# Antibody variants against a bacterial acyl-CoA thioesterase

The target is a bacterial acyl-CoA thioesterase, an enzyme that hydrolyses the thioester bond of acyl-CoA. The site is a patch of strands and neighbouring loops, and the binder is an antibody Fv.

Target sequence: MRFFSRKLIKPEDLNAHGTLFGGSVLAWIDEEAAIYVICQLGKSNIATKFMSEIDFVSSAKLGDIIEIGMETVHFGTTSITVKCEVRHKFTKQSIIRIDKIVFVHLDENGRPTPHGVSEPANE

Starting design: VH: QVQLQQSGPRLVRPSQTLSLTCAISGDSISSTNVGWSWIRQSPSRGLEWLGRTNPEYKDGNYYAVSVKSRITVNPDTSRNQFTLQLNSVTPEDTALYYCARGERTLYDADYFDYWGQGTLVTVSS VL: QSALTQPASVSGSPGQSITISCTGTSSDVGDLPFVSWYQQHPDKAPKVLLYDVSKRPSGVSSRFSGSKSGNTASLTISGLQAEDQADYHCSSALFILKDVFGGGTKLTVL

In silico complex, binder last:
Amino acid sequence: MRFFSRKLIKPEDLNAHGTLFGGSVLAWIDEEAAIYVICQLGKSNIATKFMSEIDFVSSAKLGDIIEIGMETVHFGTTSITVKCEVRHKFTKQSIIRIDKIVFVHLDENGRPTPHGVSEPANE
Amino acid sequence: QVQLQQSGPRLVRPSQTLSLTCAISGDSISSTNVGWSWIRQSPSRGLEWLGRTNPEYKDGNYYAVSVKSRITVNPDTSRNQFTLQLNSVTPEDTALYYCARGERTLYDADYFDYWGQGTLVTVSS
Amino acid sequence: QSALTQPASVSGSPGQSITISCTGTSSDVGDLPFVSWYQQHPDKAPKVLLYDVSKRPSGVSSRFSGSKSGNTASLTISGLQAEDQADYHCSSALFILKDVFGGGTKLTVL
Repeated sequence: MRFFSRKLIKPEDLNAHGTLFGGSVLAWIDEEAAIYVICQLGKSNIATKFMSEIDFVSSAKLGDIIEIGMETVHFGTTSITVKCEVRHKFTKQSIIRIDKIVFVHLDENGRPTPHGVSEPANE
Repeated sequence: QVQLQQSGPRLVRPSQTLSLTCAISGDSISSTNVGWSWIRQSPSRGLEWLGRTNPEYKDGNYYAVSVKSRITVNPDTSRNQFTLQLNSVTPEDTALYYCARGERTLYDADYFDYWGQGTLVTVSS
Repeated sequence: QSALTQPASVSGSPGQSITISCTGTSSDVGDLPFVSWYQQHPDKAPKVLLYDVSKRPSGVSSRFSGSKSGNTASLTISGLQAEDQADYHCSSALFILKDVFGGGTKLTVL
């Protein structure tokens, strides 16, 4: 798994209990996963189709530095499945795990179409 | 009740082309969310996936790296069948050949829910 | 080439439960996504028992169950019967060009 993104946790990122708000981190995950998929496929016309169970393993607090990691799980005919981990950068303690996020490659009419990729890229 | 019926020669000489046909009944080759595969079995290598056609897509044919230079899988929608052609065969291509239907899961990953009866092909002088 | 390792053979007595393992042995397999299991009697085509680790197609007995932990998937057969004597194959759909089968496991019912 490769970790591409780092976030410093700010006051606006916290819930009422002073820990990282799950909604904020899910938005960051979707953005980072989309960028990862675009780089893997060499295609920009993609959409998020499905996201599996989200395992909230631990929390983060004000001033923590977190990182978001992605790894390819599977290449389908028209789709790619990736997995995600969010962890504390320096301790490597896991915060969130998502086993499967499915993206689909689309043609100009918004219909699923083969992406032609069969092996992960090094990016 | 889906059934896959195989036909083709059982003996092929080295350097020639192995050609097998799989006829489909109880389903259409043009059905969505399925792929049509060839898989072979030998004592030394076990089960080995060779290739798939997805007639739903313009570029829906996929081949195993080990044979991709020699293999073609062609759908024939008018006859509701698909074929295997494996060029330049050697004795190492001797195996029991199956056709199979791949049912597509939610994750665009197939499992093989219907298989043909198998055709033992011997490659020998 | 088998990137999935299965025991060559297992045995059990009627009425017992047995487990057959399937372990990924290379980086190509990762944590074994989309594991399927096939039963093959002598001189017969394989028959799917399970897909997506633990899902049973219609008509497959609930005696067959599946699980996964890390890079090891398991097929469990409960209430072992003489007709369960067969070869069992696992597979994982890692990449579109690398549908991978394990080497197979021969189950003997004693």

All structures and changes in binding described here come from computation, not experiment. Numbering is sequential along each chain and follows no antibody scheme. Binder residues are marked VH or VL, and unmarked residues belong to the target. Each variant is made from, and compared with, the working design, meaning the best one so far.

## 1. VH Tyr107 to Ile

Q: What happens when isoleucine replaces this CDR-H3 tyrosine?

A: Predicted affinity falls sharply. The tyrosine rests against Phe50, Lys100 and Val102 on the target's strands, whereas the variant cannot be placed with confidence. Isoleucine is hydrophobic, but probably too short to cover the same surface.

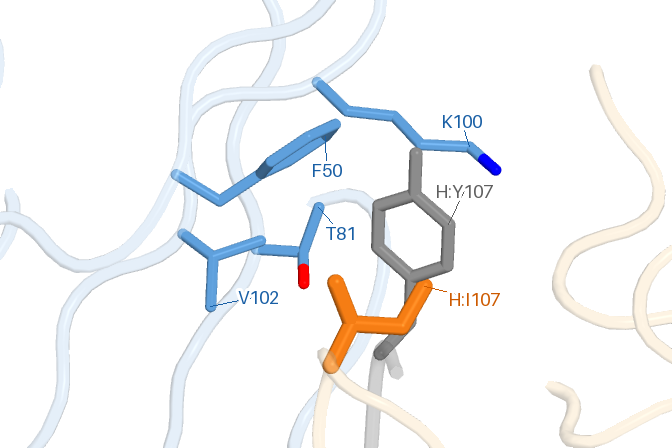
VH Tyr107 to Ile, with the old side chain in gray, the new one in orange, and target residues including Phe50, Lys100 and Val102 in blue. These views use one predicted model apiece and draw its polar contacts as dashes; a bond that most other predictions lack is treated as absent in the text.

## 2. VH Asp108 to Ser

Q: How does serine compare with aspartate at this CDR-H3 position?

A: It scores far below the working design. The aspartate lies against Gly76 and Thr77 and hydrogen-bonds to Ser79 and the backbone of Thr77 and Thr78, while its own backbone bonds to His74. The variant has no reliable pose. A lone hydroxyl is unlikely to replace a carboxylate that accepts several bonds from one loop.

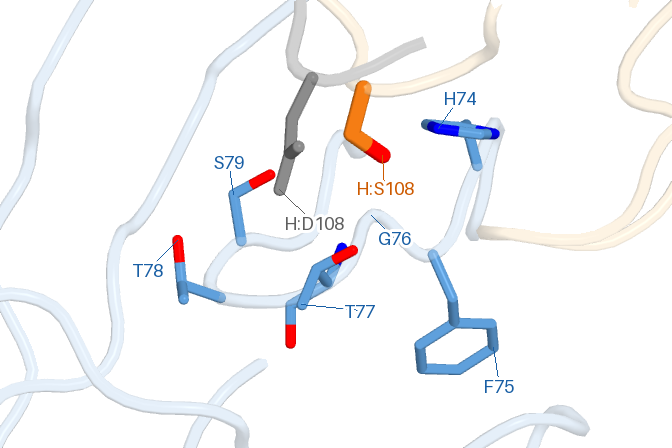
VH Asp108 to Ser, laid onto the earlier design's pose beside target residues His74 through Ser79.

## 3. VH Tyr107 to Thr

Q: What does threonine do in place of the CDR-H3 tyrosine?

A: The variant comes out behind in the prediction. Its placement is uncertain, but a small polar side chain presumably gives up much of the ring's contact with Phe50, Lys100 and Val102.

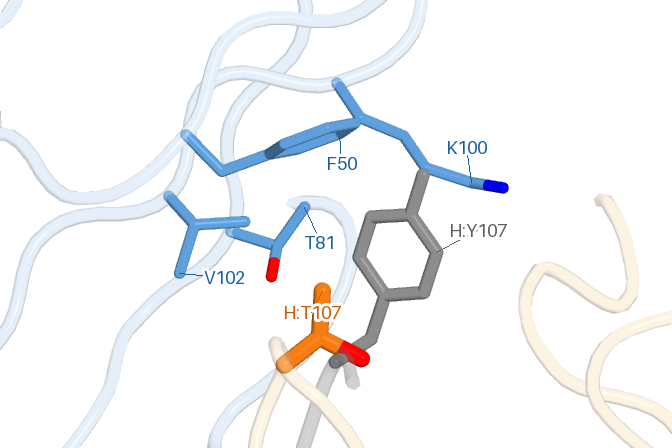
VH Tyr107 to Thr, with target Phe50, Thr81, Lys100 and Val102.

## 4. VH Tyr57 to Leu

Q: How does the design fare with leucine at this CDR-H2 position?

A: It comes out far behind in the prediction. The tyrosine lies across the loop residues Thr77, Thr78 and Pro114, and no dependable complex emerges with leucine. Aromatic rings often stack well on proline, and a shorter, branched side chain may fail to bridge the two loops.

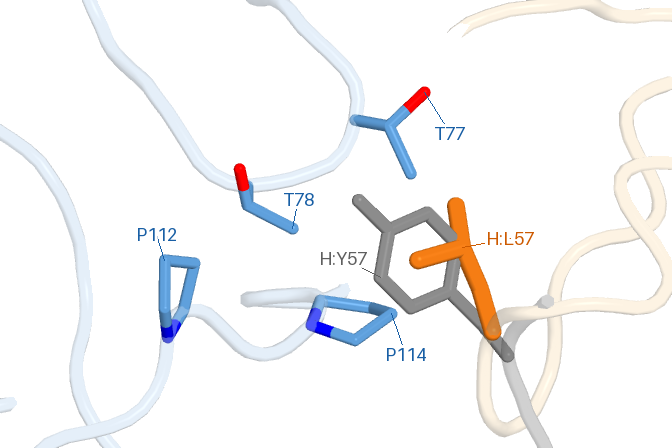
VH Tyr57 to Leu, overlaid on the earlier design's pose near target Thr77, Thr78 and Pro114.

## 5. VL Leu97 to Asp

Q: What follows from putting aspartate here in CDR-L3?

A: Predicted affinity is about the same, and the mutation is not kept. Leucine sits against Ser118, which aspartate only grazes. That leucine contact seems to contribute little.

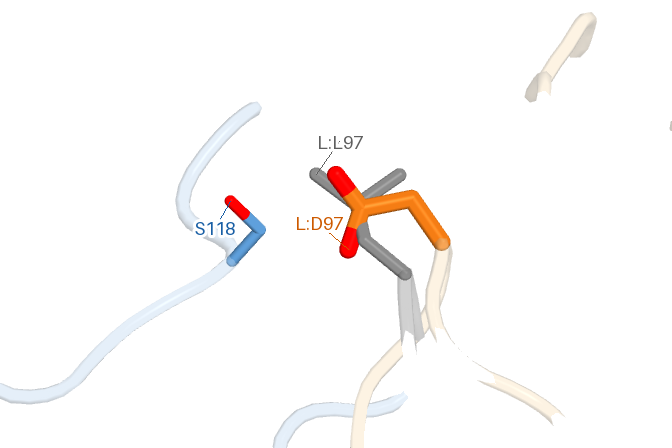
VL Leu97 to Asp, beside target Ser118.

## 6. VL Leu94 to Trp

Q: What is the effect of tryptophan at this CDR-L3 position?

A: The variant scores about level with the working design, so leucine stays. Leucine hydrogen-bonds to His74 through its backbone, while tryptophan merely brushes Val73 and His74. The contacts do not explain why losing that bond costs nothing evident.

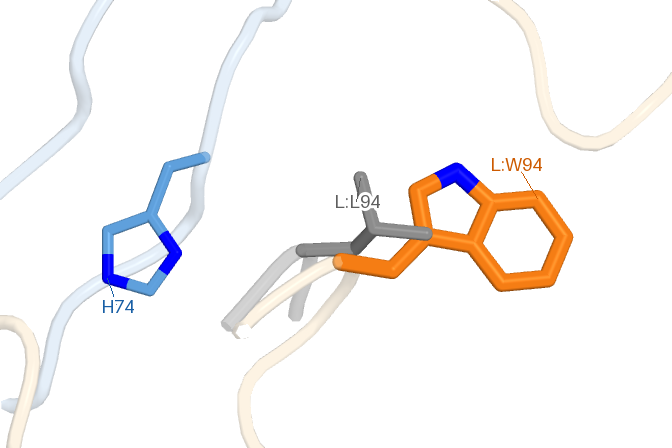
VL Leu94 to Trp, beside target His74.

## 7. VL Asp31 to Trp

Q: How does exchanging this CDR-L1 aspartate for tryptophan play out?

A: Predicted affinity falls. Aspartate forms a salt bridge with Lys83. The variant's position is unresolved, but a neutral ring cannot supply that charge pairing, which is a likely cause.

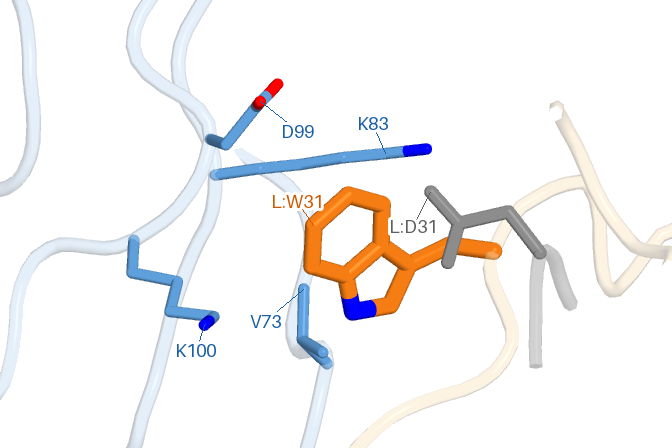
VL Asp31 to Trp, with target Val73, Lys83, Asp99 and Lys100.

## 8. VL Phe34 to Lys

Q: What happens when this CDR-L1 phenylalanine becomes lysine?

A: The variant scores far below the working design. The ring nestles against His74 and Lys100, and without it the Fv has no trustworthy placement. Losing the flat surface may be the main cost, and a positive charge near Lys100 could add to it.

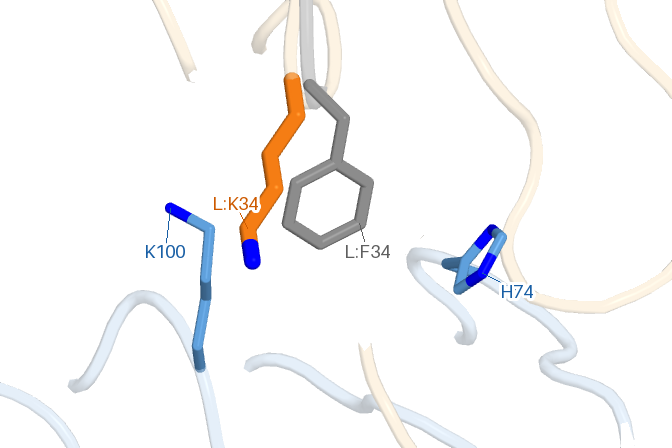
VL Phe34 to Lys, laid onto the earlier design's pose beside target His74 and Lys100.

## 9. VH Arg104 to Tyr

Q: How does tyrosine compare with this CDR-H3 arginine?

A: Predicted affinity falls steeply. Arginine makes only glancing contact with Thr77, and the variant yields no reliable complex, so the contacts do not account for the loss. Arginine may help shape CDR-H3.

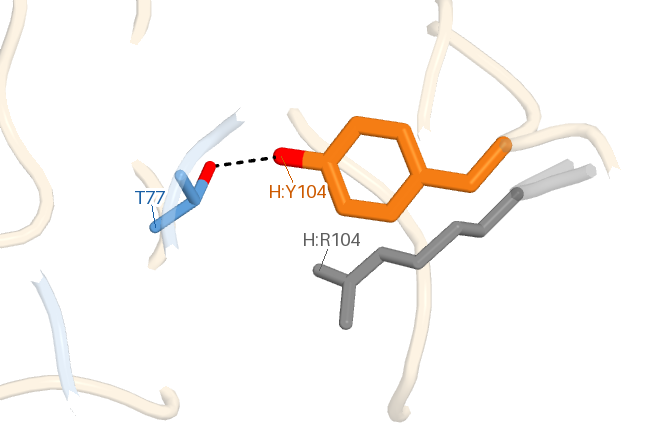
VH Arg104 to Tyr, near target Thr77.

## 10. VH Tyr107 to Pro

Q: What does proline do in place of the CDR-H3 tyrosine?

A: It puts the variant far behind in the prediction. No pose is dependable. Proline probably cannot span Phe50, Lys100 and Val102 as tyrosine does, and it may also distort the backbone next to VH Asp108.

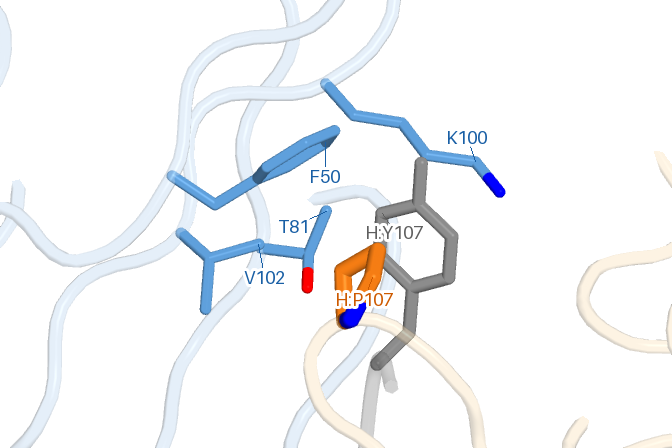
VH Tyr107 to Pro, with target Phe50, Lys100 and Val102.

## 11. VL Phe95 to Ser

Q: How does the design fare when this CDR-L3 phenylalanine becomes serine?

A: It comes out ahead in the prediction and becomes the working design. Phenylalanine presses against Phe75 and Pro120, while serine only skims His74, Phe75 and Ser118. Elsewhere, VH Leu106 loses its contact with Phe50, and VL Pro33 its contact with Val73.

These losses do not explain a gain. Possibly the smaller residue lets CDR-L3 settle differently, since neighbouring VL Ile96 now shares a backbone-to-backbone hydrogen bond with Phe75.

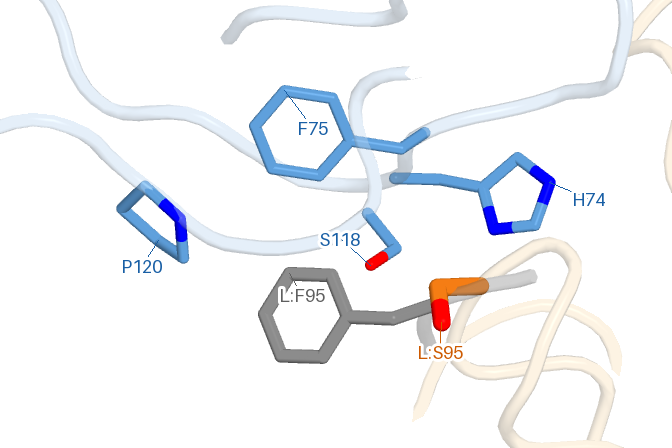
VL Phe95 to Ser, with target His74, Phe75, Ser118 and Pro120.

## 12. VL Ile96 to Asn

Q: With VL Ser95 in place, what does asparagine do at the next position?

A: Predicted affinity rises, and this mutation is carried forward too. Isoleucine lies against Gly76, Thr77 and Ser118. Asparagine keeps the backbone bond with Phe75 and the contact with Gly76, and adds hydrogen bonds to Thr77 and the Gly76 backbone. An amide, which both donates and accepts such bonds, appears to suit this polar loop better than a hydrocarbon.

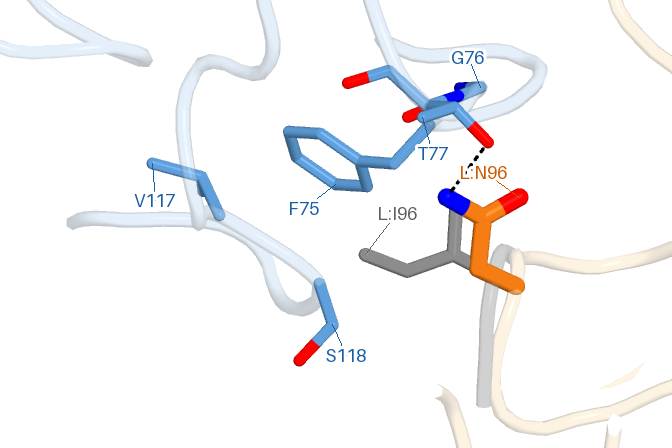
VL Ile96 to Asn, with target Phe75, Gly76, Thr77 and Ser118.

## 13. VL Ser95 to Val

Q: What is the effect of valine in place of this CDR-L3 serine?

A: The variant scores below the working design. Serine by now rests against Phe75. Valine makes a backbone-to-backbone hydrogen bond with that residue, and VL Leu97 gains contact with it too. The added contacts leave the loss unexplained, though a branched side chain may constrain the loop.

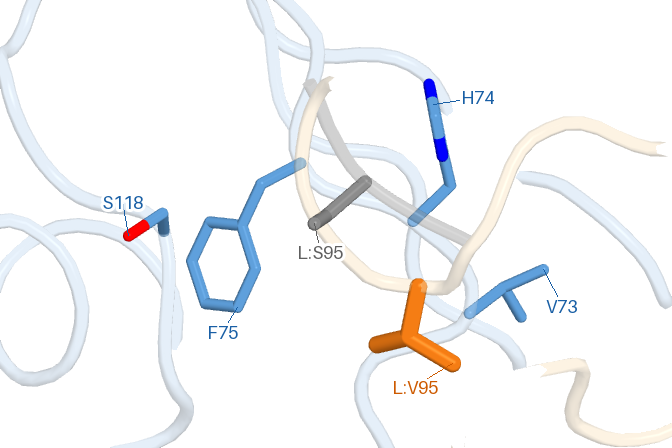
VL Ser95 to Val, with target His74, Phe75 and Ser118.

## 14. VL Ser95 to Tyr

Q: How does tyrosine fare at the same position?

A: It comes out behind in the prediction, so serine stays. Tyrosine reaches Pro120 as well as Phe75, much as phenylalanine does in the starting design. VL Asn96 also gains contact with Ser118, and VL Leu97 with Phe75. Since phenylalanine, valine and tyrosine all trail serine, small size seems to matter more here than added contact.

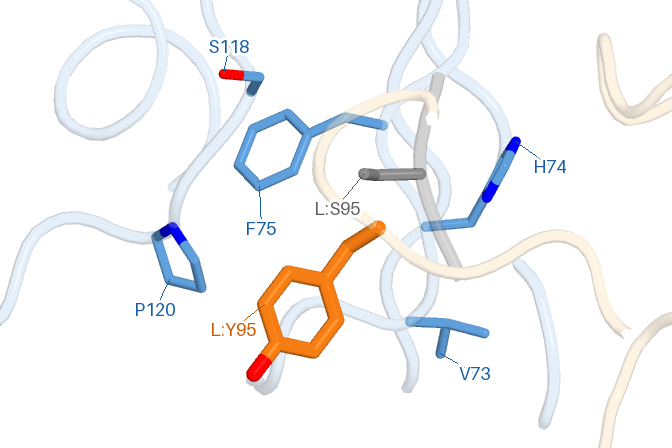
VL Ser95 to Tyr, with target Phe75, Ser118 and Pro120.

## 15. VL Phe34 to Asp

Q: What happens with aspartate at this CDR-L1 position?

A: Predicted affinity falls a long way. The ring that meets His74 and Lys100 is gone, and the variant cannot be positioned reliably. Aspartate might in principle pair with Lys100, but both charges fare badly here, which points to the ring's packing as the important feature.

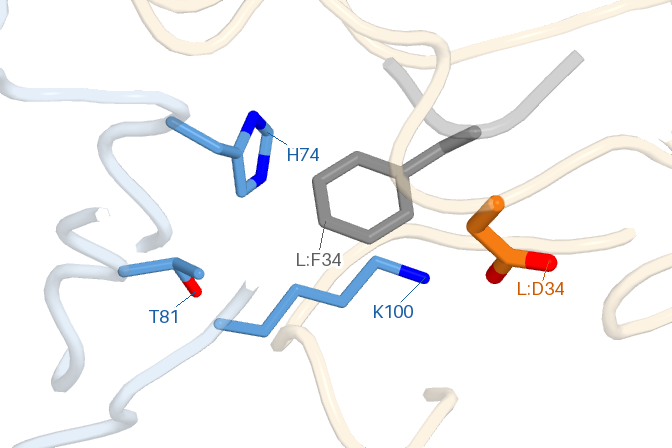
VL Phe34 to Asp, with target His74, Thr81 and Lys100.

## 16. VH Tyr107 to Leu

Q: How does leucine compare with the CDR-H3 tyrosine?

A: It scores far below the working design, and its pose is uncertain. Like isoleucine, threonine and proline, leucine lacks a broad aromatic face, which the surface formed by Phe50, Lys100 and Val102 appears to prefer.

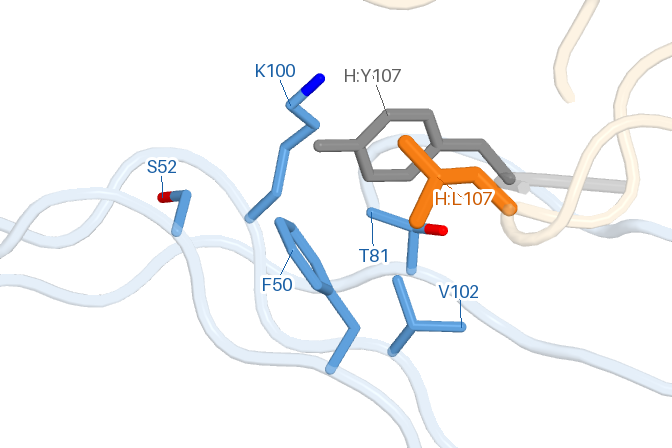
VH Tyr107 to Leu, with target Phe50, Lys100 and Val102.

## 17. VL Leu97 to Asp

Q: What does this aspartate do alongside VL Ser95 and VL Asn96?

A: Predicted affinity rises sharply, and the variant becomes the working design. Leucine's contact with Ser118 again shrinks to a light touch. This time, however, VL Asn96 gains packing against Phe75 and hydrogen bonds to Ser118 and the Val117 backbone.

The benefit therefore looks indirect, with aspartate perhaps letting its neighbour fit more closely. The same mutation is neutral in variant 5, where that neighbour is an isoleucine, whose side chain cannot hydrogen-bond, and VL Phe95 is still present.

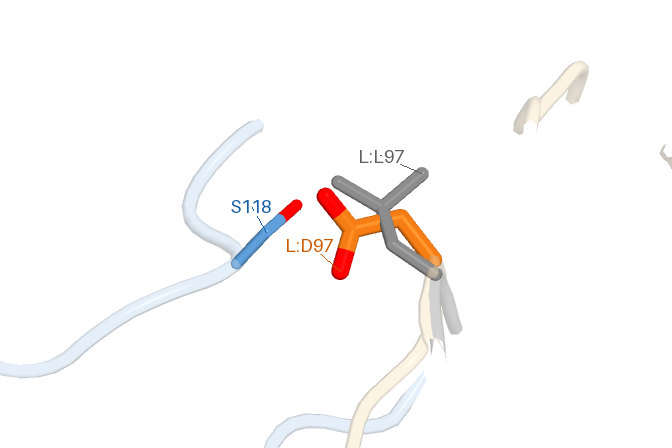
VL Leu97 to Asp, next to target Ser118.

## What the target wants from a binder

The best design is variant 17, which combines VL Phe95 to Ser, VL Ile96 to Asn and VL Leu97 to Asp. It comes out far ahead of the start in the prediction, with a confidently modelled interface.

Final design: VH: QVQLQQSGPRLVRPSQTLSLTCAISGDSISSTNVGWSWIRQSPSRGLEWLGRTNPEYKDGNYYAVSVKSRITVNPDTSRNQFTLQLNSVTPEDTALYYCARGERTLYDADYFDYWGQGTLVTVSS VL: QSALTQPASVSGSPGQSITISCTGTSSDVGDLPFVSWYQQHPDKAPKVLLYDVSKRPSGVSSRFSGSKSGNTASLTISGLQAEDQADYHCSSALSNDKDVFGGGTKLTVL

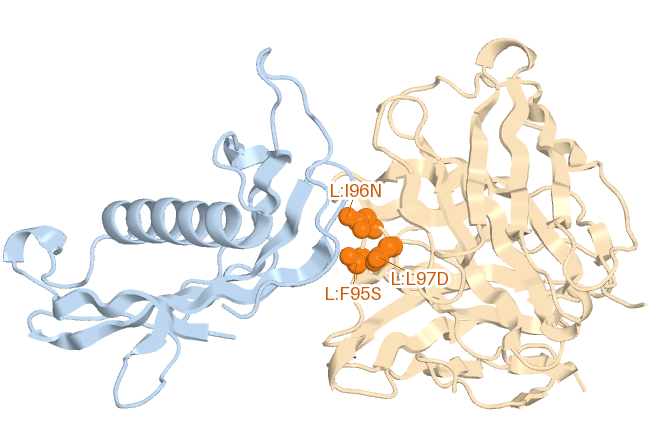
The whole final complex, with the target in pale blue, the binder in pale orange, and side chains that differ from the start as orange spheres.

The predictions favor aromatic rings at three places: VH Tyr107 against Phe50, Lys100 and Val102; VH Tyr57 against Thr77, Thr78 and Pro114; and VL Phe34 against His74 and Lys100. They also favor carboxylates at VH Asp108, which hydrogen-bonds along Thr77 to Ser79, and at VL Asp31, which pairs with Lys83.

In CDR-L3 they prefer compact, polar residues. VL Ser95 ends up bonded to the Ser118 backbone, while VL Asn96 links Phe75 and Gly76 with Val117 and Ser118. VL Asp97 helps once those two are present.

The predictions argue against trading the rings for aliphatic or charged side chains, removing the carboxylate of VH Asp108 or VL Asp31, enlarging VL Ser95, or changing VH Arg104 to tyrosine. Overall, they favor keeping the aromatic and acidic anchors and meeting the target's loops with hydrogen bonds from CDR-L3 in place of hydrophobic bulk.